Biochemist: The target is a GIY-YIG domain-containing protein from a Nitrospinota bacterium: MTDSGLYAIVLSLSRPKRVKVGKRGVSDFEKGTYIYIGSGRRNLSKRIARHKRSEKTFRWHIDYFRNHCRWVGALVYTDIVDECELAMRIEKAISGARHHKRFGASDCRCKGHLVFTGVTAEAAMRMIEYKI

The starting design is an antibody Fv: VH: EVQLQESGPSLVKPSQTLSLTCSVTGDSVFFLSWSWIRKFPGNKLEYMGYIGTEDFTLYHPSLKSRISITRDTSKNQYYLQLNSVTTEDTATYYCASNRLDVWGAGTTVTVSS VL: DIVLTQSPATLSVTPGDSVSLSCRASQSVKNDLHWYQQKSHESPRLLIKYSSTLESGIPSRFSGSGSGTDFTLSINSVETEDFGMYFCQQAQEAHLTFGGGTKLEIK

Folding the sequences together gives this model.
């Protein structure tokens, strides 16, 4: 195993939050479940661990949002190579939405890599694990 | 090739706790999600719940107050505990893989005095 | 809960007959509808996934169709090994549910 692939980190936001996300500016985040899709080439495990940590130097859009949320878990994919495909499949699996356009999508043309759903994090993880 | 096998008592008295084990071979119980299903007399199937990655669980709403699903990665097993059983819990209990495509053989549990 | 209603409850046929079994959902399940066979003294066996996709190792005489709320399992030229119970199951929602079953029996 070369420690590479895609990941989906699952976060739960218990209260609505207004968050300044780097140069994107201030965004409103609804209470609910968020799934952030990313990848790693040689450092997948370390990148997931970094997202879990509360203290870090902020570099990515997700860093500004992470600490407002409860960490639920992470899913790893080696059979899917396209972040945009994974984001679309997760969105469909949980009947979600990508309200924050282009979030985390600097290298692609899709709607973004942050999927929102109003269902519980446990239900969302079950549906993702079942369907993908 | 994944294989599942249930084990546990065939008879449990009312008000006691039903405890079942699912032994998994051919894959690690740590990965993916694992389910418990039961079939009542009269051929009615009920999805009882699952345990997934990070040990998160989802339970049938009617069972939520008395069900527990856990796992032990060192033994490659996962478990069902159902508290305060009644005769209405008499059923054949199955463990099953993530997408319900691989099932154990089932174990029949009778709840009776 | 998404309720799945199967009909008929019992279907008596002669080997060689072609049959259709119905499953209706109380709300749309899109194509997240799956079919299982359970013979006497056996565990359930997945036949059809996602409404119409045949599981590996299942004979081609089985087929599935439908989407939304109305689904059909068809068996072309029933064989003696096909008698038993048939269940539909939805996975549109995390709380998975099964239909009440159709018993396929020899006439």
């Amino acid at each position: 195993m070369t420690d590479s692939g895609l990941y989906a980190i699952v976060l739960s936001l218990s209260r609505p939050k207004r968050v300044k996300v780097g140069k994107r500016g201030v965004s409103d985040f609804e209470k609910g479940t968020y799934i952030y899709i990313g990848s790693g080439r040689r450092n997948l495990s370390k990148r997931i661990a970094r997202h879990k940590r509360s203290e870090k130097t902020f570099r990515w859009h997700i860093d500004y949002f992470r600490n407002h949320c409860r960490w639920v878990g992470a899913l790893v994919y080696t059979d899917i190579v396209d972040e945009c495909e994974l984001a679309m499949r997760i969105e469909k699996a949980i009947s979600g939405a990508r309200h924050h356009k282009r979030f985390g999508a600097s290298d692609c043309r899709c709607k973004g890599h942050l999927v929102f759903t109003g269902v519980t994090a446990e239900a969302a993880m079950r549906m993702i694990e079942y369907k993908i | 090739e994944v294989q599942l096998q249930e084990s546990g008592p065939s008879l449990v008295k009312p008000s006691q706790t039903l405890s079942l084990t699912c032994s998994v071979t051919g894959d690690s119980v740590f990965f993916l999600s694992w389910s418990w299903i039961r079939k009542f007399p009269g051929n009615k199937l009920e999805y009882m719940g699952y345990i997934g990655t990070e040990d998160f669980t989802l339970y049938h709403p009617s069972l939520k107050s008395r069900i527990s699903i856990t796992r032990d990665t060192s033994k490659n097993q996962y478990y069902l505990q159902l508290n305060s059983v009644t005769t209405e819990d008499t059923a054949t209990y199955y463990c099953a893989s993530n997408r319900l495509d691989v099932w154990g053989a089932g174990t029949t549990v009778t709840v009776s005095s | 809960d998404i309720v799945l209603t199967q009909s008929p409850a019992t279907l008596s046929v002669t080997p060689g007959d072609s049959v259709s079994l119905s499953c209706r959902a109380s709300q749309s399940v899109k194509n997240d509808l799956h079919w299982y066979q359970q013979k006497s003294h056996e565990s359930p066996r997945l036949l059809i996934k996602y409404s119409s996709t045949l599981e590996s190792g299942i004979p081609s005489r089985f087929s599935g169709s439908g989407s939304g709320t109305d689904f059909t399992l068809s068996i072309n030229s029933v064989e003696t090994e096909d008698f038993g119970m048939y269940f539909c199951q939805q996975a549109q929602e995390a709380h998975l549910t099964f239909g009440g079953g159709t018993k396929l029996e020899i006439k």

How does it sit?

Structural biologist: Mostly against the target's C-terminal helix. Numbering runs sequentially along each chain, with H: for heavy, L: for light and no prefix for the target. H:Tyr47, H:Tyr50 and H:Asn98 hydrogen-bond to Arg126, and H:Thr53 to Glu129. H:Arg99, L:Ala91 and L:Leu96 surround Tyr130, while L:Asp32 forms a salt bridge with Lys131. These structures are computed rather than measured, as is every verdict on whether a mutation strengthens, weakens or maintains binding.

Biochemist: What does H:E54L do in CDR-H2?

Structural biologist: Predicted affinity is higher, so this becomes the parent sequence. The glutamate lies against Gly73, whereas leucine rests on Ala74 in a target strand. An uncharged side chain plausibly suits this nonpolar patch, even though H:Thr53 loses contact with Leu75 and L:Gln89 its hydrogen bond to Tyr130.

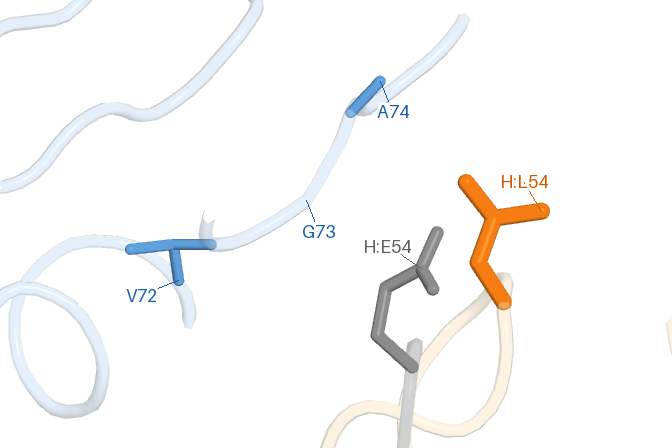
H:E54L beside target Val72, Gly73 and Ala74, with the old side chain gray, the new one orange and target residues blue. In every panel, a dashed line is a polar contact in that particular model; only those that persist from model to model count as bonds in the text.

Biochemist: And H:Y50E with L:K30T and L:Y50E?

Structural biologist: That design scores far below the parent sequence and is dropped, with no reliable placement on the target. In the parent, H:Tyr50 lies against Arg126 and hydrogen-bonds to its backbone and to Glu129; the two light-chain residues only graze the target. Putting an acid near Glu129 in place of that ring is a likely cost, but the mutations aren't separated.

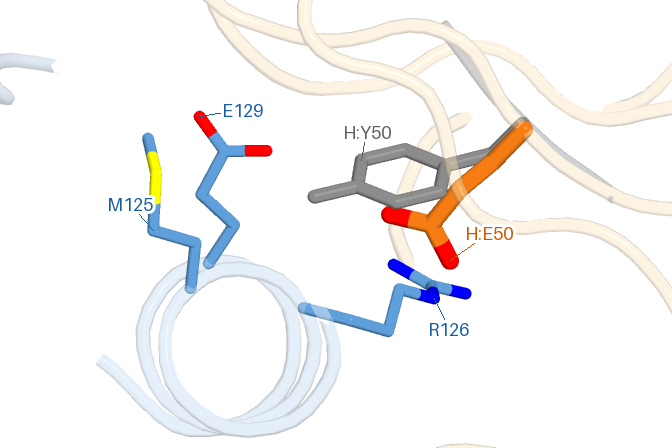
H:Y50E near target Met125, Arg126 and Glu129, with the variant laid onto the earlier pose.

Biochemist: How about H:L58M plus L:A91N?

Structural biologist: Predicted binding is sharply reduced, and the parent sequence stays. H:Leu58 normally sits against Glu122 and Arg126, and L:Ala91 against Tyr130. A more flexible chain at one site or a polar amide at the other might spoil the packing, though the variant's pose is too uncertain to tell.

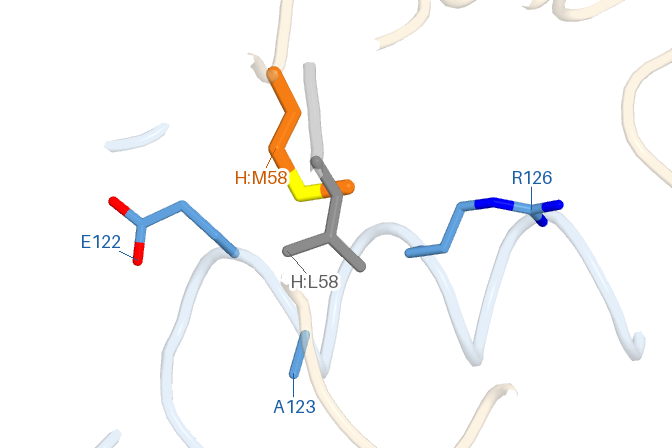
H:L58M with target Glu122, Ala123 and Arg126.

Biochemist: What comes of L:D32E with L:A91F?

Structural biologist: The pair is predicted to boost binding and is carried forward. The longer acid in CDR-L1 keeps the Lys131 salt bridge and now also lies along that lysine. In CDR-L3, phenylalanine covers both Tyr130 and Lys131, where alanine reaches only the tyrosine. The backbones of L:Phe91 and L:Gln92 hydrogen-bond to Lys131, and L:Gln89 regains its bond to Tyr130. Fuller enclosure of the helix end probably helps, with neither mutation credited alone.

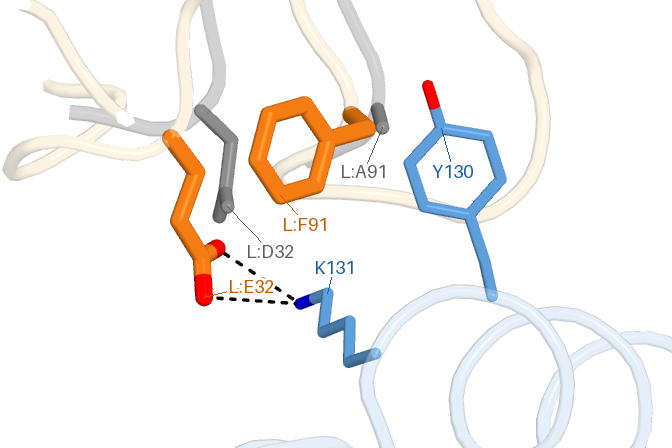
L:A91F and L:D32E with target Tyr130 and Lys131.

Biochemist: Take H:G52Y, H:L54F and L:Y50Q together.

Structural biologist: This design is less likely to bind, by the model, and isn't kept. Tyrosine presses on Met125 and Glu129, which glycine hardly reaches, and the pose shifts. H:Phe54 meets Ile48, Ala49 and Lys52 instead of Gly73, while L:Gln50 remains marginal. New contacts appear, but H:Tyr50 and H:Thr53 lose hydrogen bonds to Glu129, and H:Phe56 leaves Met125. The added bulk may lever CDR-H2 out of place.

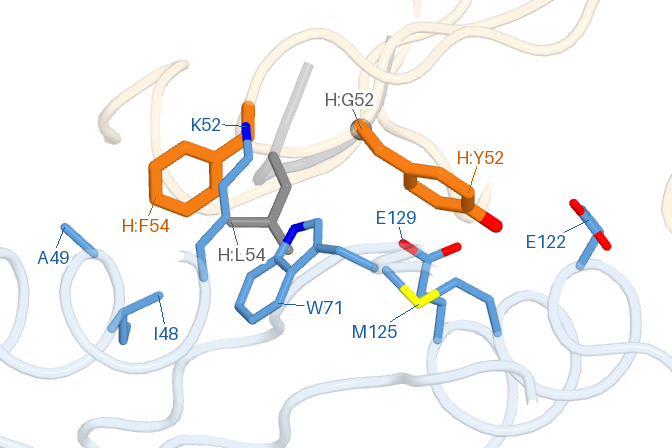
H:L54F and H:G52Y near target Ile48, Ala49, Lys52, Met125 and Glu129, with the old binder laid onto the new pose.

Biochemist: What about L:L96I in CDR-L3?

Structural biologist: Predicted binding is essentially unchanged, so leucine stays. Both isomers pack against Tyr130, suggesting that either hydrophobic shape serves. Elsewhere, H:Thr53 gains packing against Glu129, while L:His34 loses a hydrogen bond to Tyr130.

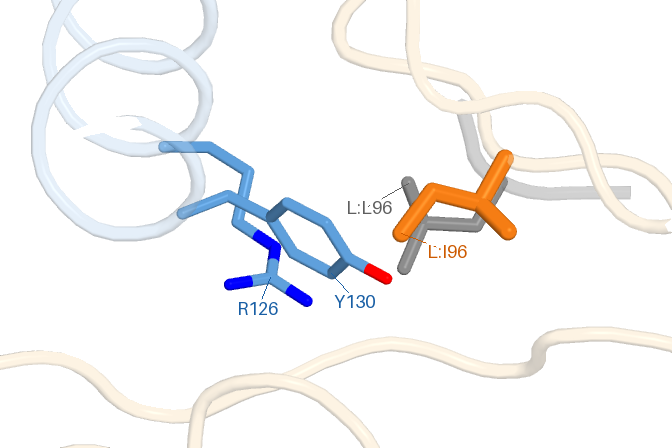
L:L96I with target Arg126 and Tyr130.

Biochemist: And H:G52R combined with H:T57I?

Structural biologist: Predicted affinity is much lower, and both are discarded. The original CDR-H2 residues just brush Glu129 and Glu122, respectively. Arginine could in principle pair with Glu129, but no dependable pose emerges. Crowding at H:52 would fit the tyrosine design too, although both carry other mutations.

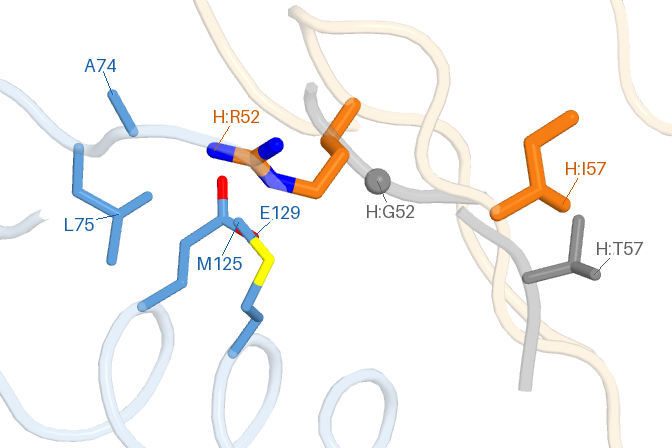
H:G52R and H:T57I with target Ala74, Leu75, Met125 and Glu129.

Biochemist: How does H:N98D fare in CDR-H3?

Structural biologist: It scores below the parent sequence, which we keep. The backbone hydrogen bond to Arg126 survives, but the bond to Glu129's backbone goes, as does the one from L:His34 to Tyr130. Asparagine's amide can donate a hydrogen bond to a carbonyl and aspartate's carboxylate cannot, which probably explains the loss.

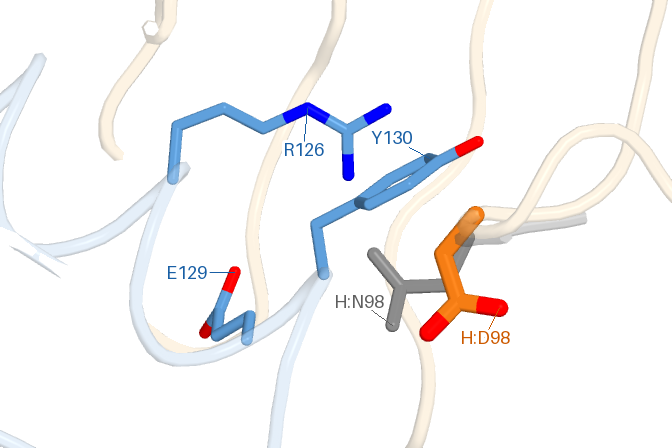
H:N98D with target Arg126, Glu129 and Tyr130.

Biochemist: What happens with L:H34Y in CDR-L1?

Structural biologist: It is predicted to diminish binding greatly, so histidine remains. That histidine hydrogen-bonds to Tyr130, and with tyrosine the complex can't be modelled with confidence. The isoleucine design loses the same bond at no evident net cost, so I suspect the larger ring crowds the space around Tyr130.

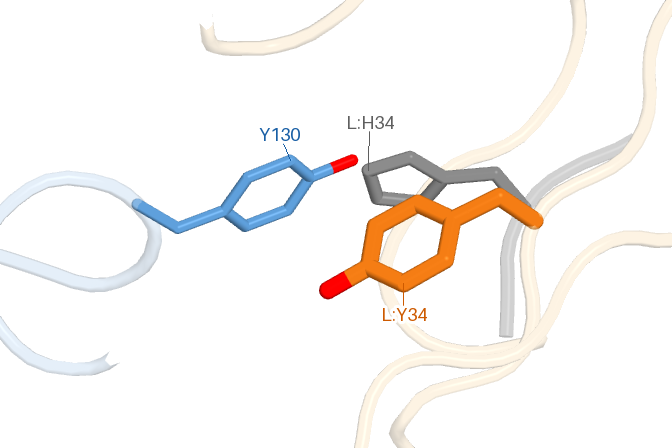
L:H34Y beside target Tyr130, with the variant laid onto the earlier pose.

Biochemist: And H:F56I, back in CDR-H2?

Structural biologist: Predicted binding is improved, giving a new parent sequence. Isoleucine keeps phenylalanine's contacts with Glu122 and Met125 but gives up Val72, and H:Leu54 now reaches Met125. A compact hydrophobic residue may let the loop settle more comfortably against the helix.

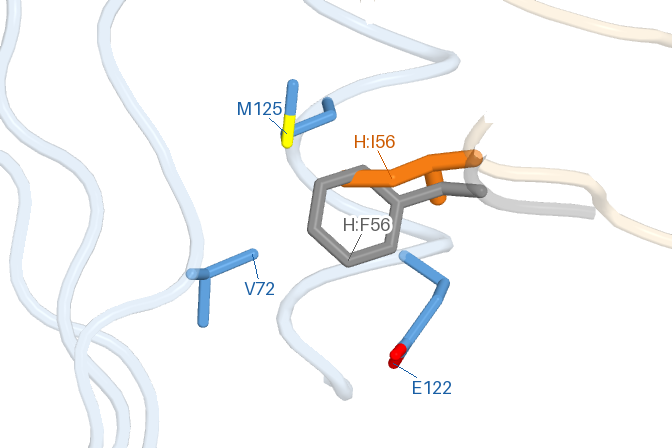
H:F56I with target Val72, Glu122 and Met125.

Biochemist: What of H:S33V, H:Y50F and L:L96Y?

Structural biologist: That combination is far less likely to bind, by the model, and is set aside. The heavy-chain mutations remove hydroxyls from residues that hydrogen-bond to Glu129, and L:Tyr96 puts a bigger ring where leucine meets Tyr130. Lost bonds or crowding could be responsible; without a trustworthy pose, the blame can't be assigned.

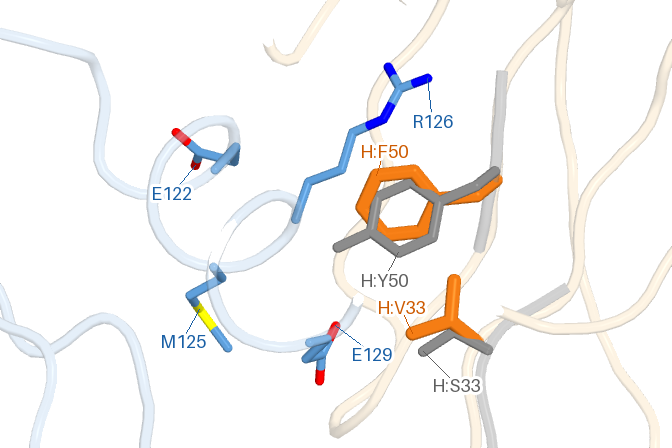
H:Y50F and H:S33V with target Glu122, Met125, Arg126 and Glu129.

Biochemist: How does H:G52S compare?

Structural biologist: It scores about level with the parent sequence, so glycine is retained. Serine skims Met125 as well as Glu129 without gripping either, and L:Gln92 loses a hydrogen bond to Ser95. A small side chain seems to be tolerated here.

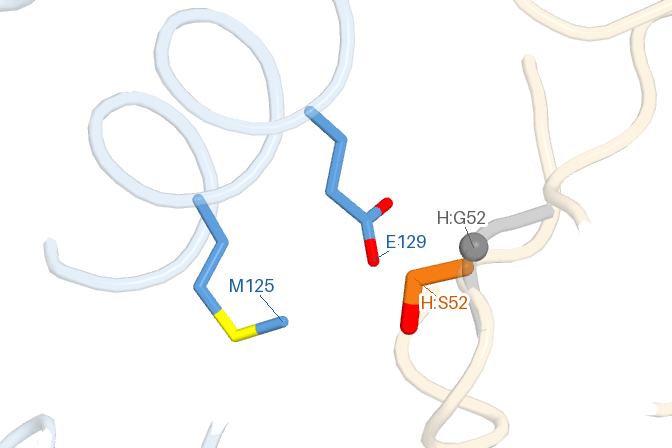
H:G52S with target Met125 and Glu129.

Biochemist: And H:S33A with H:L54V and L:E93T?

Structural biologist: This scores above the parent sequence and replaces it. Alanine in CDR-H1 gives up serine's hydrogen bond to Glu129. Valine only grazes Ala74 and Met125, where leucine packs against Gly73 and Met125, and L:93 stays at the fringe of Met127. Elsewhere, H:Ser35 gains a hydrogen bond to Arg126 and H:Thr53 packs against Glu129, though the bond from L:Gln92 to Ser95 goes. The mutated residues' own contacts don't explain the gain; smaller side chains may let their neighbours sit closer.

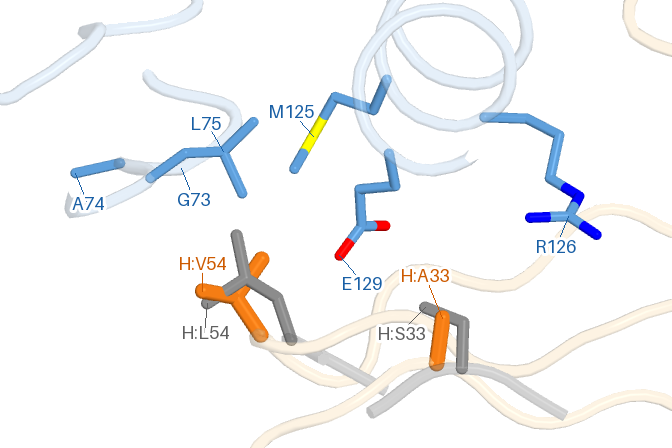
H:L54V and H:S33A with target Gly73, Ala74, Leu75, Met125, Arg126 and Glu129.

Biochemist: What does L:Q92D do in CDR-L3?

Structural biologist: Predicted affinity is far lower, and glutamine stays. The backbone hydrogen bond to Lys131 persists, but the Fv shifts. Despite a new salt bridge from H:Arg99 to Asp79 and added packing on Leu75 and Val76, Arg126 loses its hydrogen bonds from H:Ser35, H:Tyr47 and H:Tyr50. That loss probably matters most, though the local contacts don't show why aspartate causes the move.

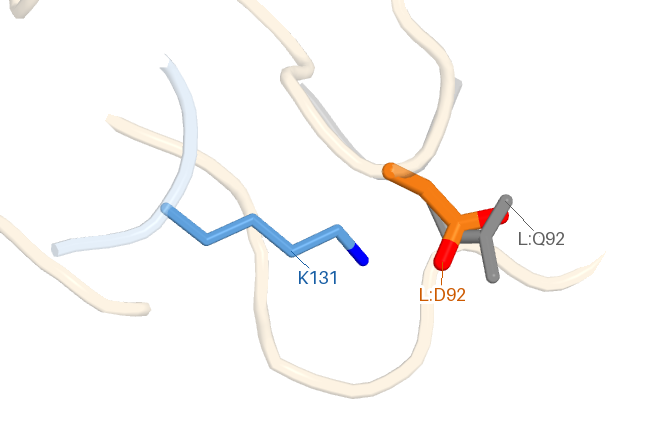
L:Q92D beside target Lys131, with the old binder laid onto the new pose.

Biochemist: Which design is best overall?

Structural biologist: The one carrying H:S33A, H:E54V, H:F56I, L:D32E, L:A91F and L:E93T. It scores far above the start and its modelled interface is confident, although real binding remains unknown.

Its sequence is: VH: EVQLQESGPSLVKPSQTLSLTCSVTGDSVFFLAWSWIRKFPGNKLEYMGYIGTVDITLYHPSLKSRISITRDTSKNQYYLQLNSVTTEDTATYYCASNRLDVWGAGTTVTVSS VL: DIVLTQSPATLSVTPGDSVSLSCRASQSVKNELHWYQQKSHESPRLLIKYSSTLESGIPSRFSGSGSGTDFTLSINSVETEDFGMYFCQQFQTAHLTFGGGTKLEIK

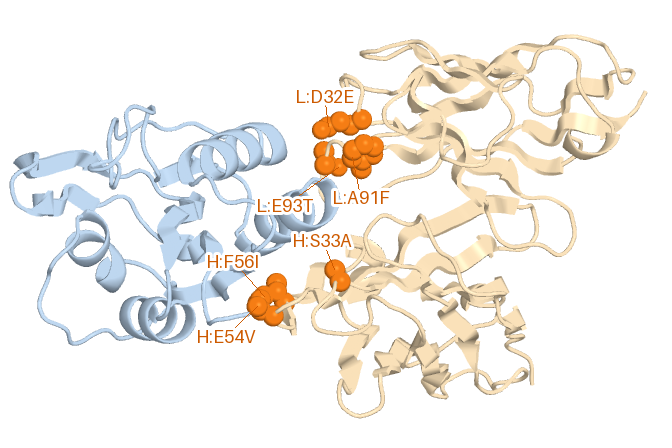
The final complex, with the target pale blue, the binder pale orange and side chains that differ from the start as orange spheres.

Biochemist: So what does this target want from a binder?

Structural biologist: The predictions favor a close grip on Arg126, Glu129, Tyr130 and Lys131. For the first two, keep the hydrogen-bonding side chains of H:Ser35, H:Tyr47, H:Tyr50, H:Thr53 and H:Asn98. Surround Tyr130 with H:Arg99, L:His34, phenylalanine at L:91 and leucine or isoleucine at L:96. Meet Lys131 with that same phenylalanine, glutamate at L:32 and the backbone of L:Gln92. Along the stretch from Glu122 to Met125, the favored residues are modest, aliphatic ones at H:54, H:56 and H:58, with small side chains nearby at H:33 and H:52.

Avoid aspartate at H:98 or L:92 and tyrosine at L:34, each of which reduces predicted binding on its own. Be wary also of bulk at H:52 and of replacing H:Tyr50, though that evidence comes only from combined mutations.